# Reshaping a minibinder against Gp154, mutation by mutation

The surface of Gp154 that the binder covers is built mostly from helices and presents a mixture of charged, polar and hydrophobic side chains. All structures and binding outcomes described here were computed, and none was measured.

Target sequence: MKYREEEFLEELRHYIESTYSQHYASDKIQTLDVIDACGDATAFCRSNILKYASRFDRKGSARQDLLKVLHYGVLLMHFYTRDQANYAAATFAAQED

Starting binder, 94 residues: SKLREQLKELIRQAKSADEDNYLEVIEKVLAFLKLIRPYKSASMQKLRGKLAQMLQYLMFKLKVASGLISEDDEDEDFDFDFDEDDVDKFDFDQ

Structure prediction before any mutation:
Amino acid sequence: MKYREEEFLEELRHYIESTYSQHYASDKIQTLDVIDACGDATAFCRSNILKYASRFDRKGSARQDLLKVLHYGVLLMHFYTRDQANYAAATFAAQED
Amino acid sequence: SKLREQLKELIRQAKSADEDNYLEVIEKVLAFLKLIRPYKSASMQKLRGKLAQMLQYLMFKLKVASGLISEDDEDEDFDFDFDEDDVDKFDFDQ
């Protein structure tokens, strides 16, 4: 890949795995589940992408902020595509009635 | 508007909250999210995202105050950058 995409995808995978090994990881997941139950998970992920992308080169933690952008991007993909799949399933079920 | 003033007050309460009222402010954030749920504009999606960040902040602060999480475990996800001056940018007339 021309722009070292494989290298950064591997770094992202390791970063994400490390967030699951932290002792507060279950508390972060629990909070995200509450936000998702409110219907706000995609808005939350978008806001965090914007937060870290807008500041990454001004805080002295650029690498970590970029990894957070990518991680929230992965989470946004999950919530958005899940919501589309649920909408399609609900529409199909309503048509059978 | 009433919603704009309620949001400004909510931001003030979230920033001044302590261990005695984190749960109360969390409940107010959840109630405000329910109140604005019918509003579907891009402006409201941005507001919901900001309120979700505030909710995460308050929930982690409550856990720290309750001894479930150490203060040493805080990271930048446990902070929010939402000011009262930003409230005027949201359109509640949808």
């Amino acid at each position: 890949m021309k722009y070292r995409e494989e290298e950064f995808l591997e770094e992202l995978r390791h970063y994400i795995e490390s967030t699951y090994s932290q002792h507060y990881a279950s508390d972060k997941i629990q909070t995200l589940d509450v936000i998702d139950a409110c219907g706000d998970a995609t808005a939350f992920c978008r806001s965090n992408i914007l937060k870290y992308a807008s500041r990454f080169d001004r805080k002295g933690s650029a690498r970590q902020d970029l990894l957070k952008v990518l991680h929230y991007g992965v989470l946004l993909m999950h919530f958005y595509t899940r919501d589309q799949a649920n909408y399609a399933a609900a529409t199909f079920a309503a048509q059978e009635d | 508007s009433k919603l704009r003033e309620q949001l400004k007050e909510l931001i003030r309460q979230a920033k001044s909250a302590d261990e005695d009222n984190y749960l109360e402010v969390i409940e107010k954030v959840l109630a405000f999210l329910k109140l604005i749920r019918p509003y579907k504009s891009a402006s409201m999606q941005k507001l919901r995202g900001k309120l979700a960040q505030m909710l995460q902040y308050l929930m982690f602060k409550l856990k720290v105050a309750s001894g479930l999480i150490s203060e040493d475990d805080e990271d930048e996800d446990f902070d929010f950058d939402f000011d009262e001056d930003d409230v005027d940018k949201f359109d509640f007339d949808q």

The starting minibinder could not be placed reliably on the target. In each trial, a script mutated the best design so far, called the template, and the variant was compared with it.

## Trial 1: p.Phe78Gly

For p.Phe78Gly, the predicted binding verdict was neutral. The mutation removed an aromatic ring from a binder loop, but neither version settled into a dependable pose, so contacts could not explain the result. The starting design remained the template.

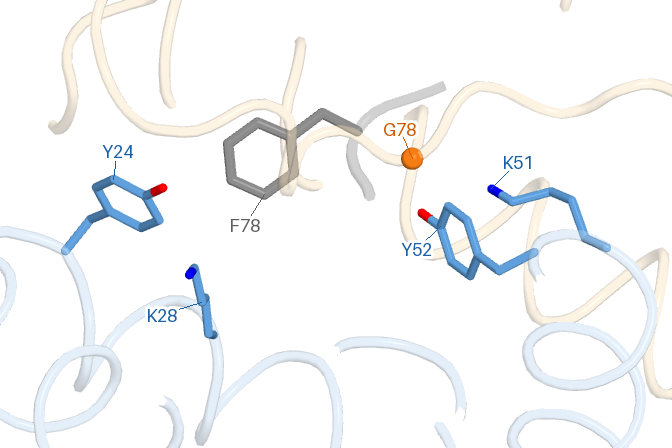
The p.Phe78Gly site, with the old side chain in gray, the new residue in orange, and target Tyr24, Lys28, Lys51 and Tyr52 in blue. These views use one predicted model apiece and draw its polar contacts as dashes; the text goes by what most predictions agree on, which may be fewer bonds.

## Trial 2: p.Leu33Met

Once p.Leu33Met was introduced, the design was predicted to bind more tightly. A defined pose emerged, with Met33 in the binder's second helix resting against target Cys38 and Asp40. Methionine is longer and more flexible than leucine, which may have helped it fit this patch. The variant became the template.

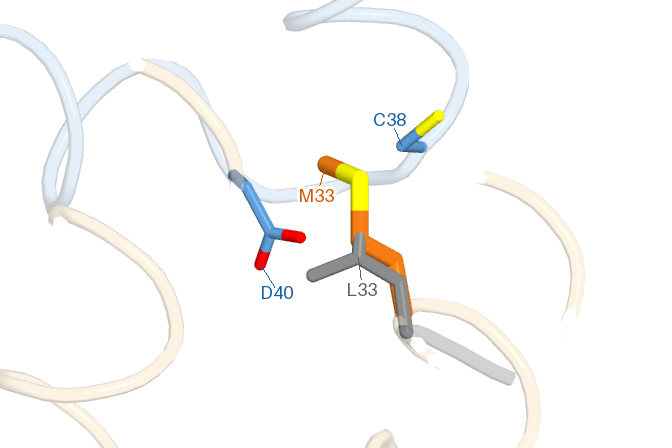
The p.Leu33Met site with target Cys38 and Asp40.

## Trial 3: p.Arg48Lys

According to the prediction, the p.Arg48Lys variant bound worse than the template. Arg48, in the binder's third helix, had lain against target Asp40 and formed a salt bridge with it. Lysine only grazed target Asp40 and Ala43, and binder Glu74 lost its bridge to target Lys28. In this setting, lysine's charge apparently could not stand in for arginine's reach and broad guanidinium group. Arg48 stayed.

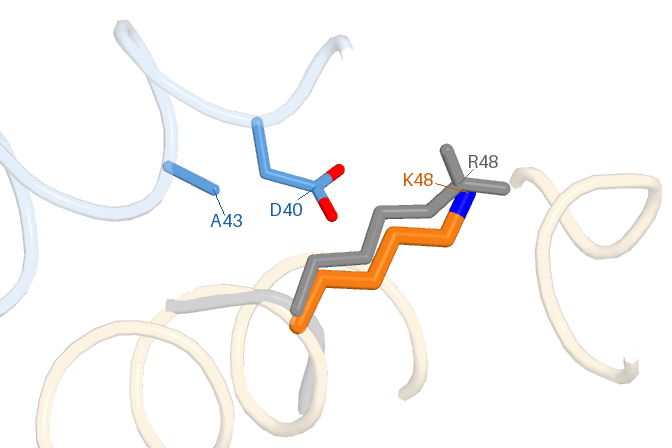
The p.Arg48Lys site with target Asp40 and Ala43.

## Trial 4: p.Asp75Leu

The computed verdict on p.Asp75Leu was unfavorable. The binder's loop residue Asp75 had formed a salt bridge with target Lys28, a hydrogen bond to Gln22 and a backbone hydrogen bond to Lys68. Leucine made no lasting contact, suggesting that a hydrocarbon suited this polar site poorly. Binder Glu74 picked up the bond to target Gln22, but binder Lys63, Glu76 and Asp77 lost hydrogen bonds. The mutation was dropped.

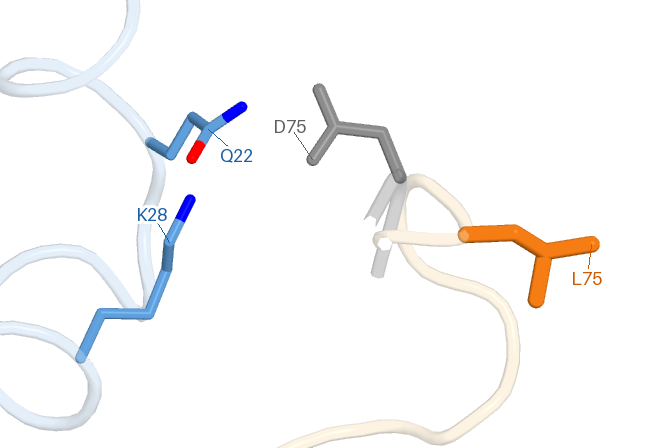
The p.Asp75Leu site with target Gln22 and Lys28.

## Trial 5: p.Arg37Phe/p.Gln45Glu/p.Lys63Met

With p.Arg37Phe/p.Gln45Glu/p.Lys63Met in place, predicted binding became far weaker, and no reliable pose remained. In helix 2, binder Arg37 had hydrogen-bonded to the backbone of target Cys38. In helix 3, Gln45 had brushed target Ala43 and Arg46, while Lys63 had made a salt bridge to target Asp27 and a hydrogen bond to Gln30. Phenylalanine and methionine side chains cannot donate such bonds, though no single mutation could be blamed. All were discarded.

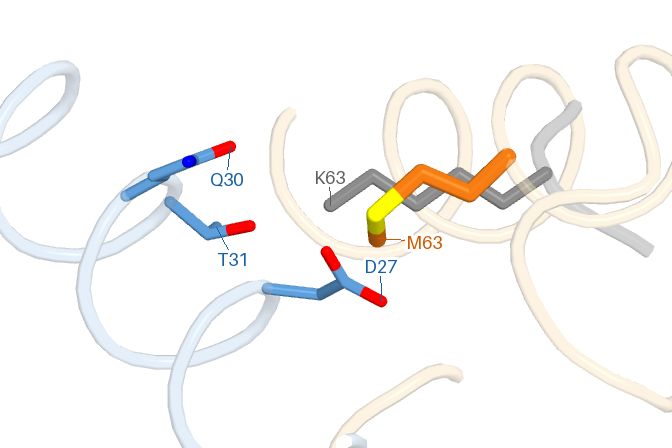
The p.Lys63Met site with target Asp27, Gln30 and Thr31.

## Trial 6: p.Gly49Val

The p.Gly49Val variant was predicted to bind far worse than the template. Gly49, in binder helix 3, had lightly touched target Ala43, Phe44 and Ser47. With valine the complex lost its defined arrangement, plausibly because a branched side chain had no room where the helices approached. Glycine was retained.

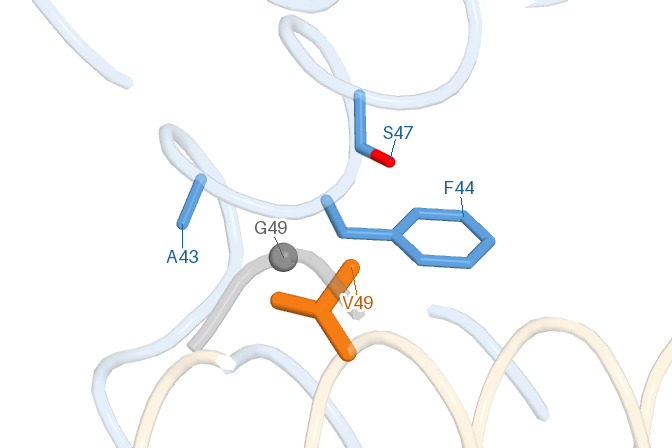
The p.Gly49Val site with target Ala43, Phe44 and Ser47.

## Trial 7: p.Lys46Arg

For p.Lys46Arg, the modelled binding verdict was strongly favorable. In binder helix 3, lysine had only skimmed target Ser47, whereas arginine lay against target Leu50. In the loop, binder Glu76 gained backbone hydrogen bonds to target Lys51 and Tyr52 and packed against that tyrosine. Some loop contacts disappeared, including the bridge from binder Glu74 to target Lys28. The gain may therefore reflect both arginine's larger packing surface and a reseated loop. This variant became the template.

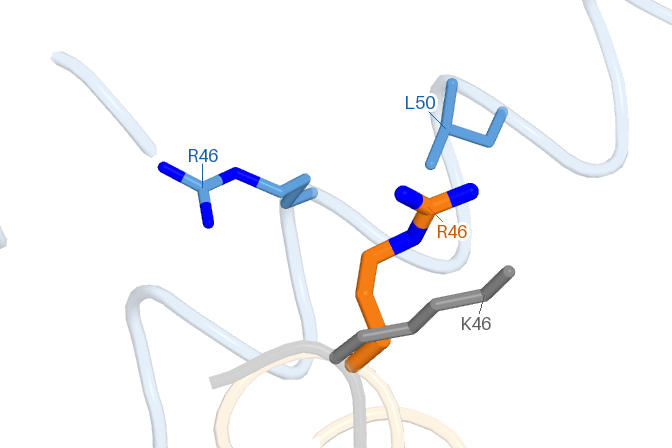
The binder's p.Lys46Arg site with the target's own Arg46 and Leu50.

## Trial 8: p.Gly49Ala/p.Ala52Ile/p.Lys63Tyr

Once p.Gly49Ala/p.Ala52Ile/p.Lys63Tyr was introduced, the design became a far weaker binder in the model, with no trustworthy pose. Helix 3 gained bulk at Gly49 and at Ala52, which had nestled against target Ile35 and Phe44. It also lost the charge that paired binder Lys63 with target Asp27. Crowding, the missing salt bridge or both could have been responsible. The template was unchanged.

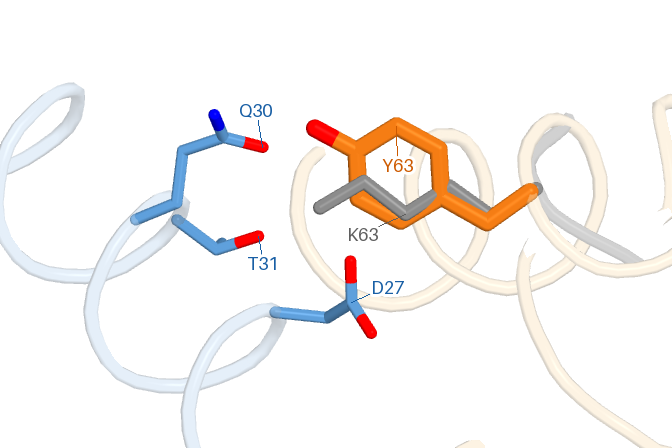
The p.Lys63Tyr site, with the variant laid onto the earlier design's pose, beside target Asp27, Gln30 and Thr31.

## Trial 9: p.Asp77Asn

According to the prediction, the p.Asp77Asn variant bound far worse than the template. In the binder loop, Asp77 had formed salt bridges with target Lys28 and Lys68 and hydrogen bonds with Tyr52 and Tyr72. Asparagine held none of these, and binder Glu76 lost its backbone bonds while gaining a bridge to target Lys28. Because asparagine is similar in size but neutral, the charge probably mattered. Asp77 stayed.

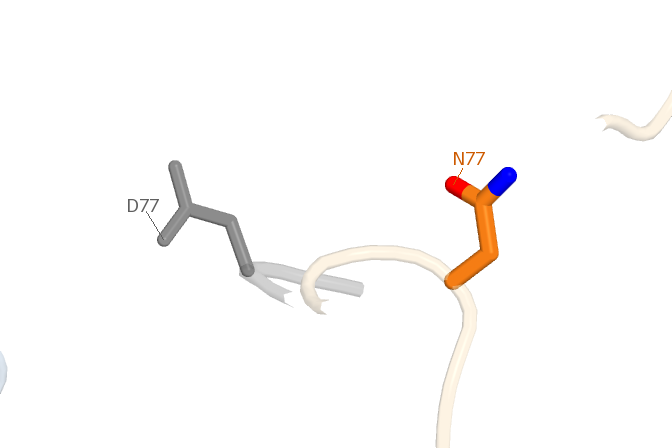
The p.Asp77Asn site, with the old binder laid onto the new pose and no target residue near enough to draw.

## Trial 10: p.Gly49Pro/p.Asp75Trp/p.Phe78Gln

The predicted verdict on p.Gly49Pro/p.Asp75Trp/p.Phe78Gln was strongly unfavorable, and the binder's placement became uncertain. Proline may have distorted helix 3. In the loop, tryptophan removed the acid that had paired with target Lys28 and Lys68, and glutamine replaced a ring that had leaned on target Tyr24 and Lys28. These effects could not be separated, and the set was rejected.

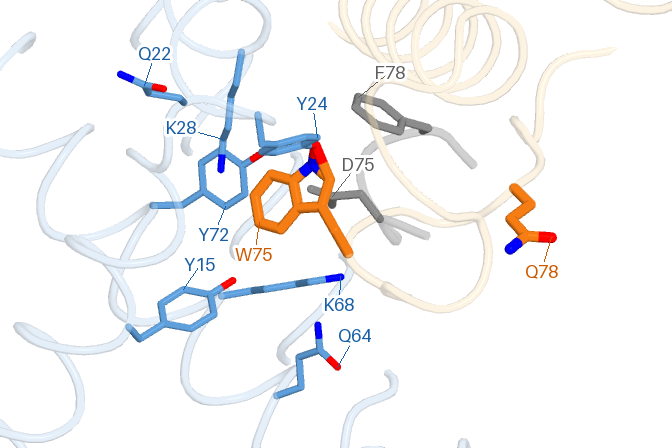
The p.Asp75Trp/p.Phe78Gln sites with target Tyr15, Gln22, Tyr24, Lys28, Gln64, Lys68 and Tyr72.

## Trial 11: p.Arg48Lys

When p.Arg48Lys entered the template that now carried Arg46, predicted binding became far weaker. Lysine still reached from helix 3 to target Asp40 but formed no salt bridge. The loop also changed: despite some new contacts, binder Asp75 lost its bridge to target Lys68, and binder Glu76 lost its backbone bonds to target Lys51 and Tyr52. Part of the penalty may thus have arisen away from the mutation, which was not kept.

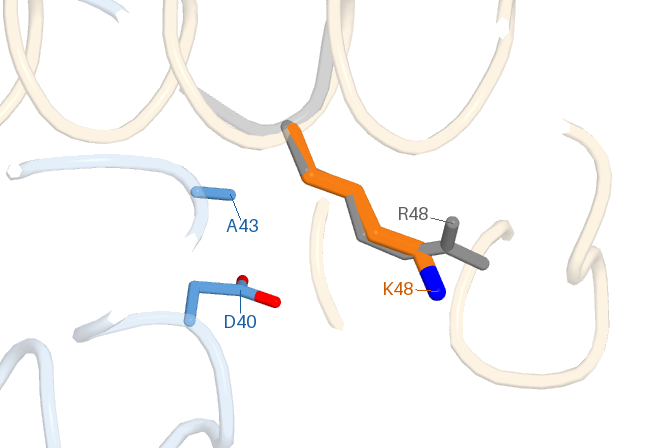
The p.Arg48Lys site beside target Asp40 and Ala43.

## Trial 12: p.Met33Lys/p.Arg46Lys/p.Asp73Glu

The p.Met33Lys/p.Arg46Lys/p.Asp73Glu variant was computed to bind far worse than the template and had no settled pose. It replaced the methionine beside target Cys38 with a charged residue, reversed the mutation from trial 7, and lengthened a loop acid that had contacted target His23 and Tyr24. Losing the earlier gains was a plausible cause, although binder Glu73 may have contributed. None was carried forward.

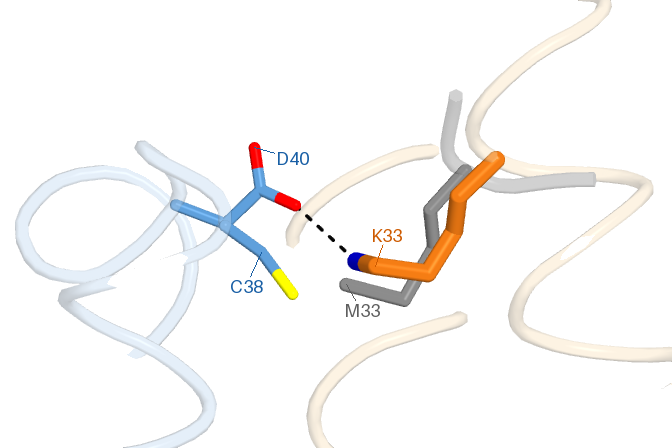
The p.Met33Lys site with target Cys38 and Asp40.

## Trial 13: p.Lys40Asn/p.Arg48Lys/p.Ile69Ala

For p.Lys40Asn/p.Arg48Lys/p.Ile69Ala, the predicted binding verdict was neutral. Binder loop position 40 had no persistent target contact before or after. Binder Lys48 again touched target Asp40 without a salt bridge, and shortening loop residue Ile69 removed its packing against target Tyr24 and Asp27. The contacts did not explain why lysine was tolerated here, but its cost evidently depended on the surrounding sequence. The template stood.

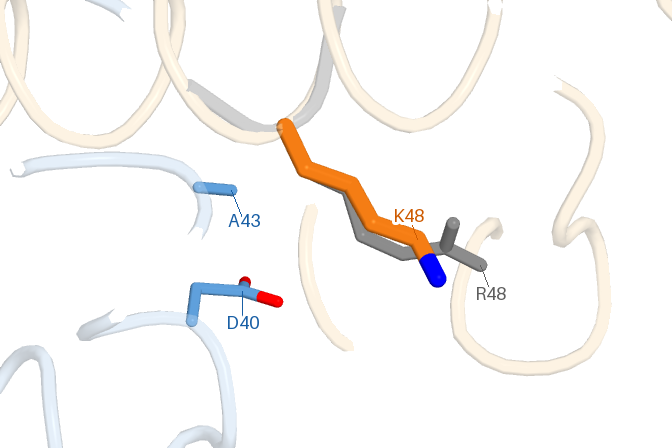
The p.Arg48Lys site shown with target Asp40 and Ala43.

## Trial 14: p.Asp77Trp

Once p.Asp77Trp was introduced, the design was expected to bind far more weakly. The large, uncharged ring found no stable contact in place of the aspartate's network of target lysines and tyrosines. The disruption appeared to spread along the loop, as binder Asp75 lost its bridge to target Lys68 and binder Glu76 its packing against target Tyr52 and Arg55. The mutation was discarded.

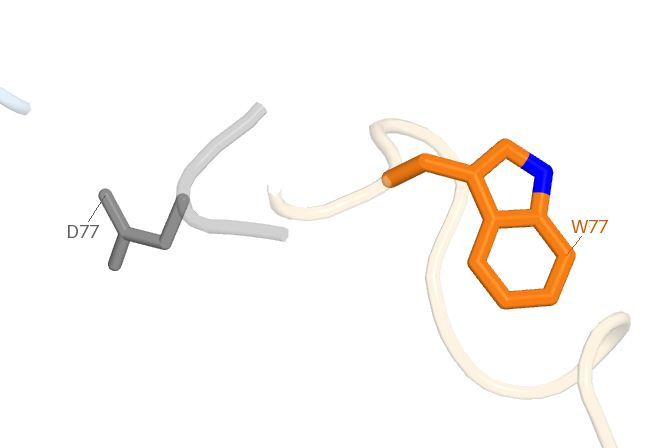
The p.Asp77Trp site, with the old binder laid onto the new pose and no target residue within drawing distance.

## Trial 15: p.Ala52Gly/p.Asp73Ala/p.Glu76Pro

According to the prediction, the p.Ala52Gly/p.Asp73Ala/p.Glu76Pro variant bound far worse, with no dependable arrangement on the target. Binder Glu76 had formed a salt bridge with target Arg55 and backbone bonds with Lys51 and Tyr52. Proline lacks both the charge and a backbone NH, and it restricts loop shape. The other mutations trimmed side chains facing target Ile35 and Phe44, and His23 and Tyr24, so the cause remained ambiguous. The template was retained.

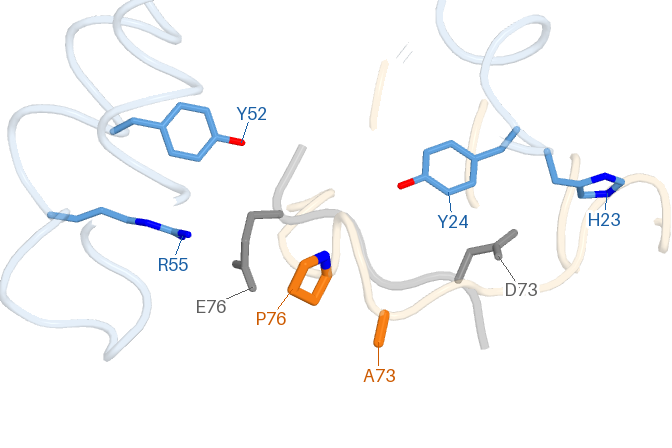
The p.Glu76Pro/p.Asp73Ala sites with target His23, Tyr24, Tyr52 and Arg55.

## Trial 16: p.Ala52Ile

The computed verdict on p.Ala52Ile was strongly unfavorable. Alanine's methyl group had fitted against target Ile35 and Phe44, and isoleucine alone was enough to leave the pose undefined. Although this patch is hydrophobic, binder helix 3 probably lay too close to accept a larger, branched group. Ala52 stayed.

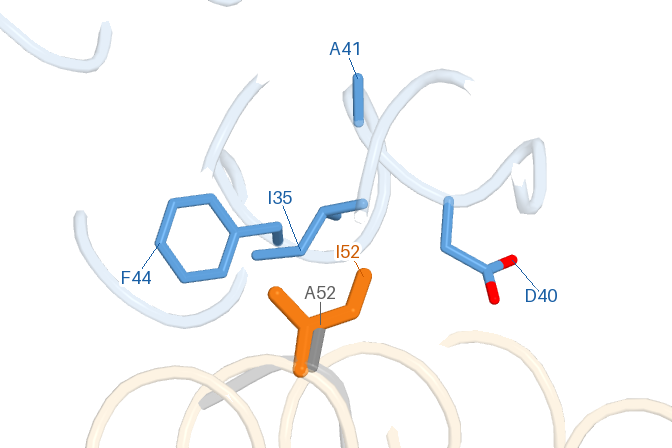
The p.Ala52Ile site, with the variant laid onto the earlier design's pose, beside target Ile35, Asp40, Ala41 and Phe44.

## Trial 17: p.Asp77Gly

With p.Asp77Gly in place, modelled binding became far weaker. Glycine preserved the loop's backbone bond to target Tyr52 but gave up the side-chain interactions. A new salt bridge from binder Asp79 to target Lys51 apparently did not compensate. As with asparagine and tryptophan, the result pointed to a need for the carboxylate, and Asp77 was kept.

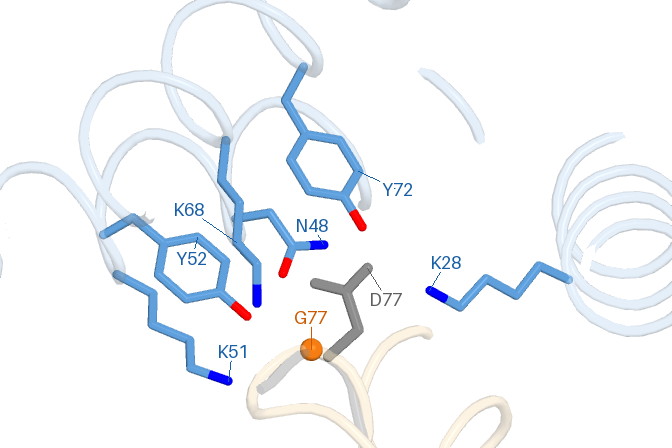
The p.Asp77Gly site with target Lys28, Asn48, Lys51, Tyr52, Lys68 and Tyr72.

## Trial 18: p.Ala52Gly/p.Glu76Asp/p.Phe78Tyr

The p.Ala52Gly/p.Glu76Asp/p.Phe78Tyr variant was predicted to bind better than the template. In the loop, binder Tyr78 kept the ring's contacts with target Tyr24 and Lys28 and added packing and a hydrogen bond with Asp27. Binder Asp76 preserved the glutamate's interactions, though it sat near the like charge of target Asp65. In helix 3, Gly52 only brushed target Ile35 and Phe44. Binder Ser70 and Asp73 also gained hydrogen bonds to target His23 and Tyr24, respectively. The tyrosine hydroxyl may have helped, but no mutation was isolated, and all three were carried forward.

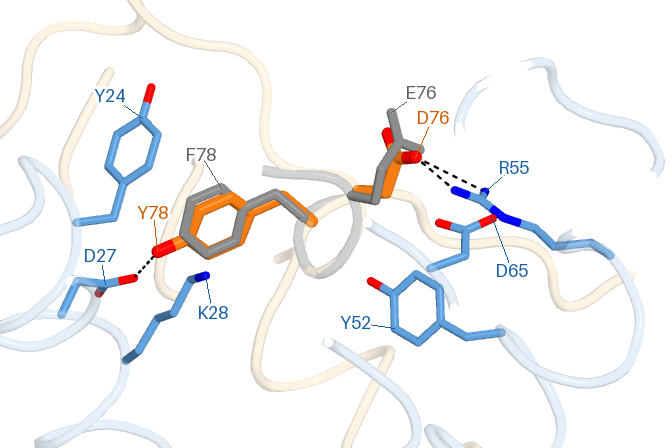
The p.Glu76Asp/p.Phe78Tyr sites with target Tyr24, Asp27, Lys28, Tyr52, Arg55 and Asp65.

## The resulting design

The best design overall came from trial 18 and carried p.Leu33Met/p.Lys46Arg/p.Ala52Gly/p.Glu76Asp/p.Phe78Tyr. It was predicted to bind far better than the starting design, with a confidently modelled interface.

Final sequence: SKLREQLKELIRQAKSADEDNYLEVIEKVLAFMKLIRPYKSASMQRLRGKLGQMLQYLMFKLKVASGLISEDDEDDDYDFDFDEDDVDKFDFDQ

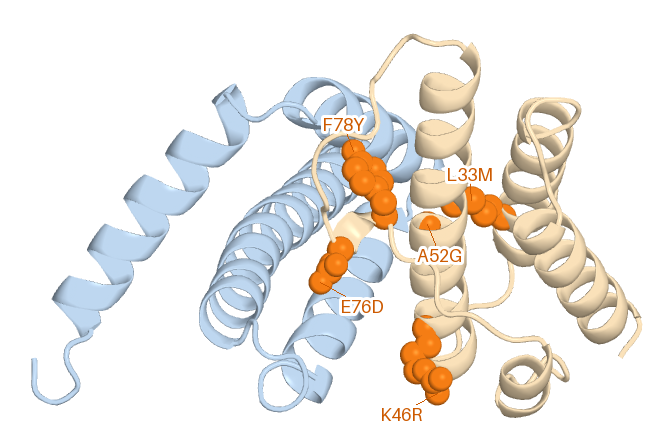
The whole final complex, with the target in pale blue, the binder in pale orange and the side chains that differ from the start as orange spheres.

## What Gp154 wants from a binder

The predictions favored an acidic binder loop laid across the target's basic residues and tyrosines. Asp77 had the strongest support, followed by Asp75, and both paired with target Lys28 and Lys68. Either acid at binder position 76 reached target Arg55. An aromatic ring at position 78 covered target Tyr24 and Lys28, with tyrosine also bonding to Asp27.

On the binder's helices, single mutations supported methionine at 33 and arginine at 46. Arginine was also the safer choice at 48, opposite target Asp40, although lysine was tolerated in one combination. Near target Phe44, the models favored very small residues: glycine at 49, and alanine or glycine at 52. Binder Arg37 and Lys63 supplied polar contacts but were changed only in combinations, while Gln53, Gln56, Met59 and Phe60 lined the interface untested.

The predictions argued against neutralizing binder positions 75 or 77 and against adding bulk at 49 or 52. They also favored checking each conservative swap in its own context, since even an exchange between lysine and arginine could move predicted binding a long way in either direction.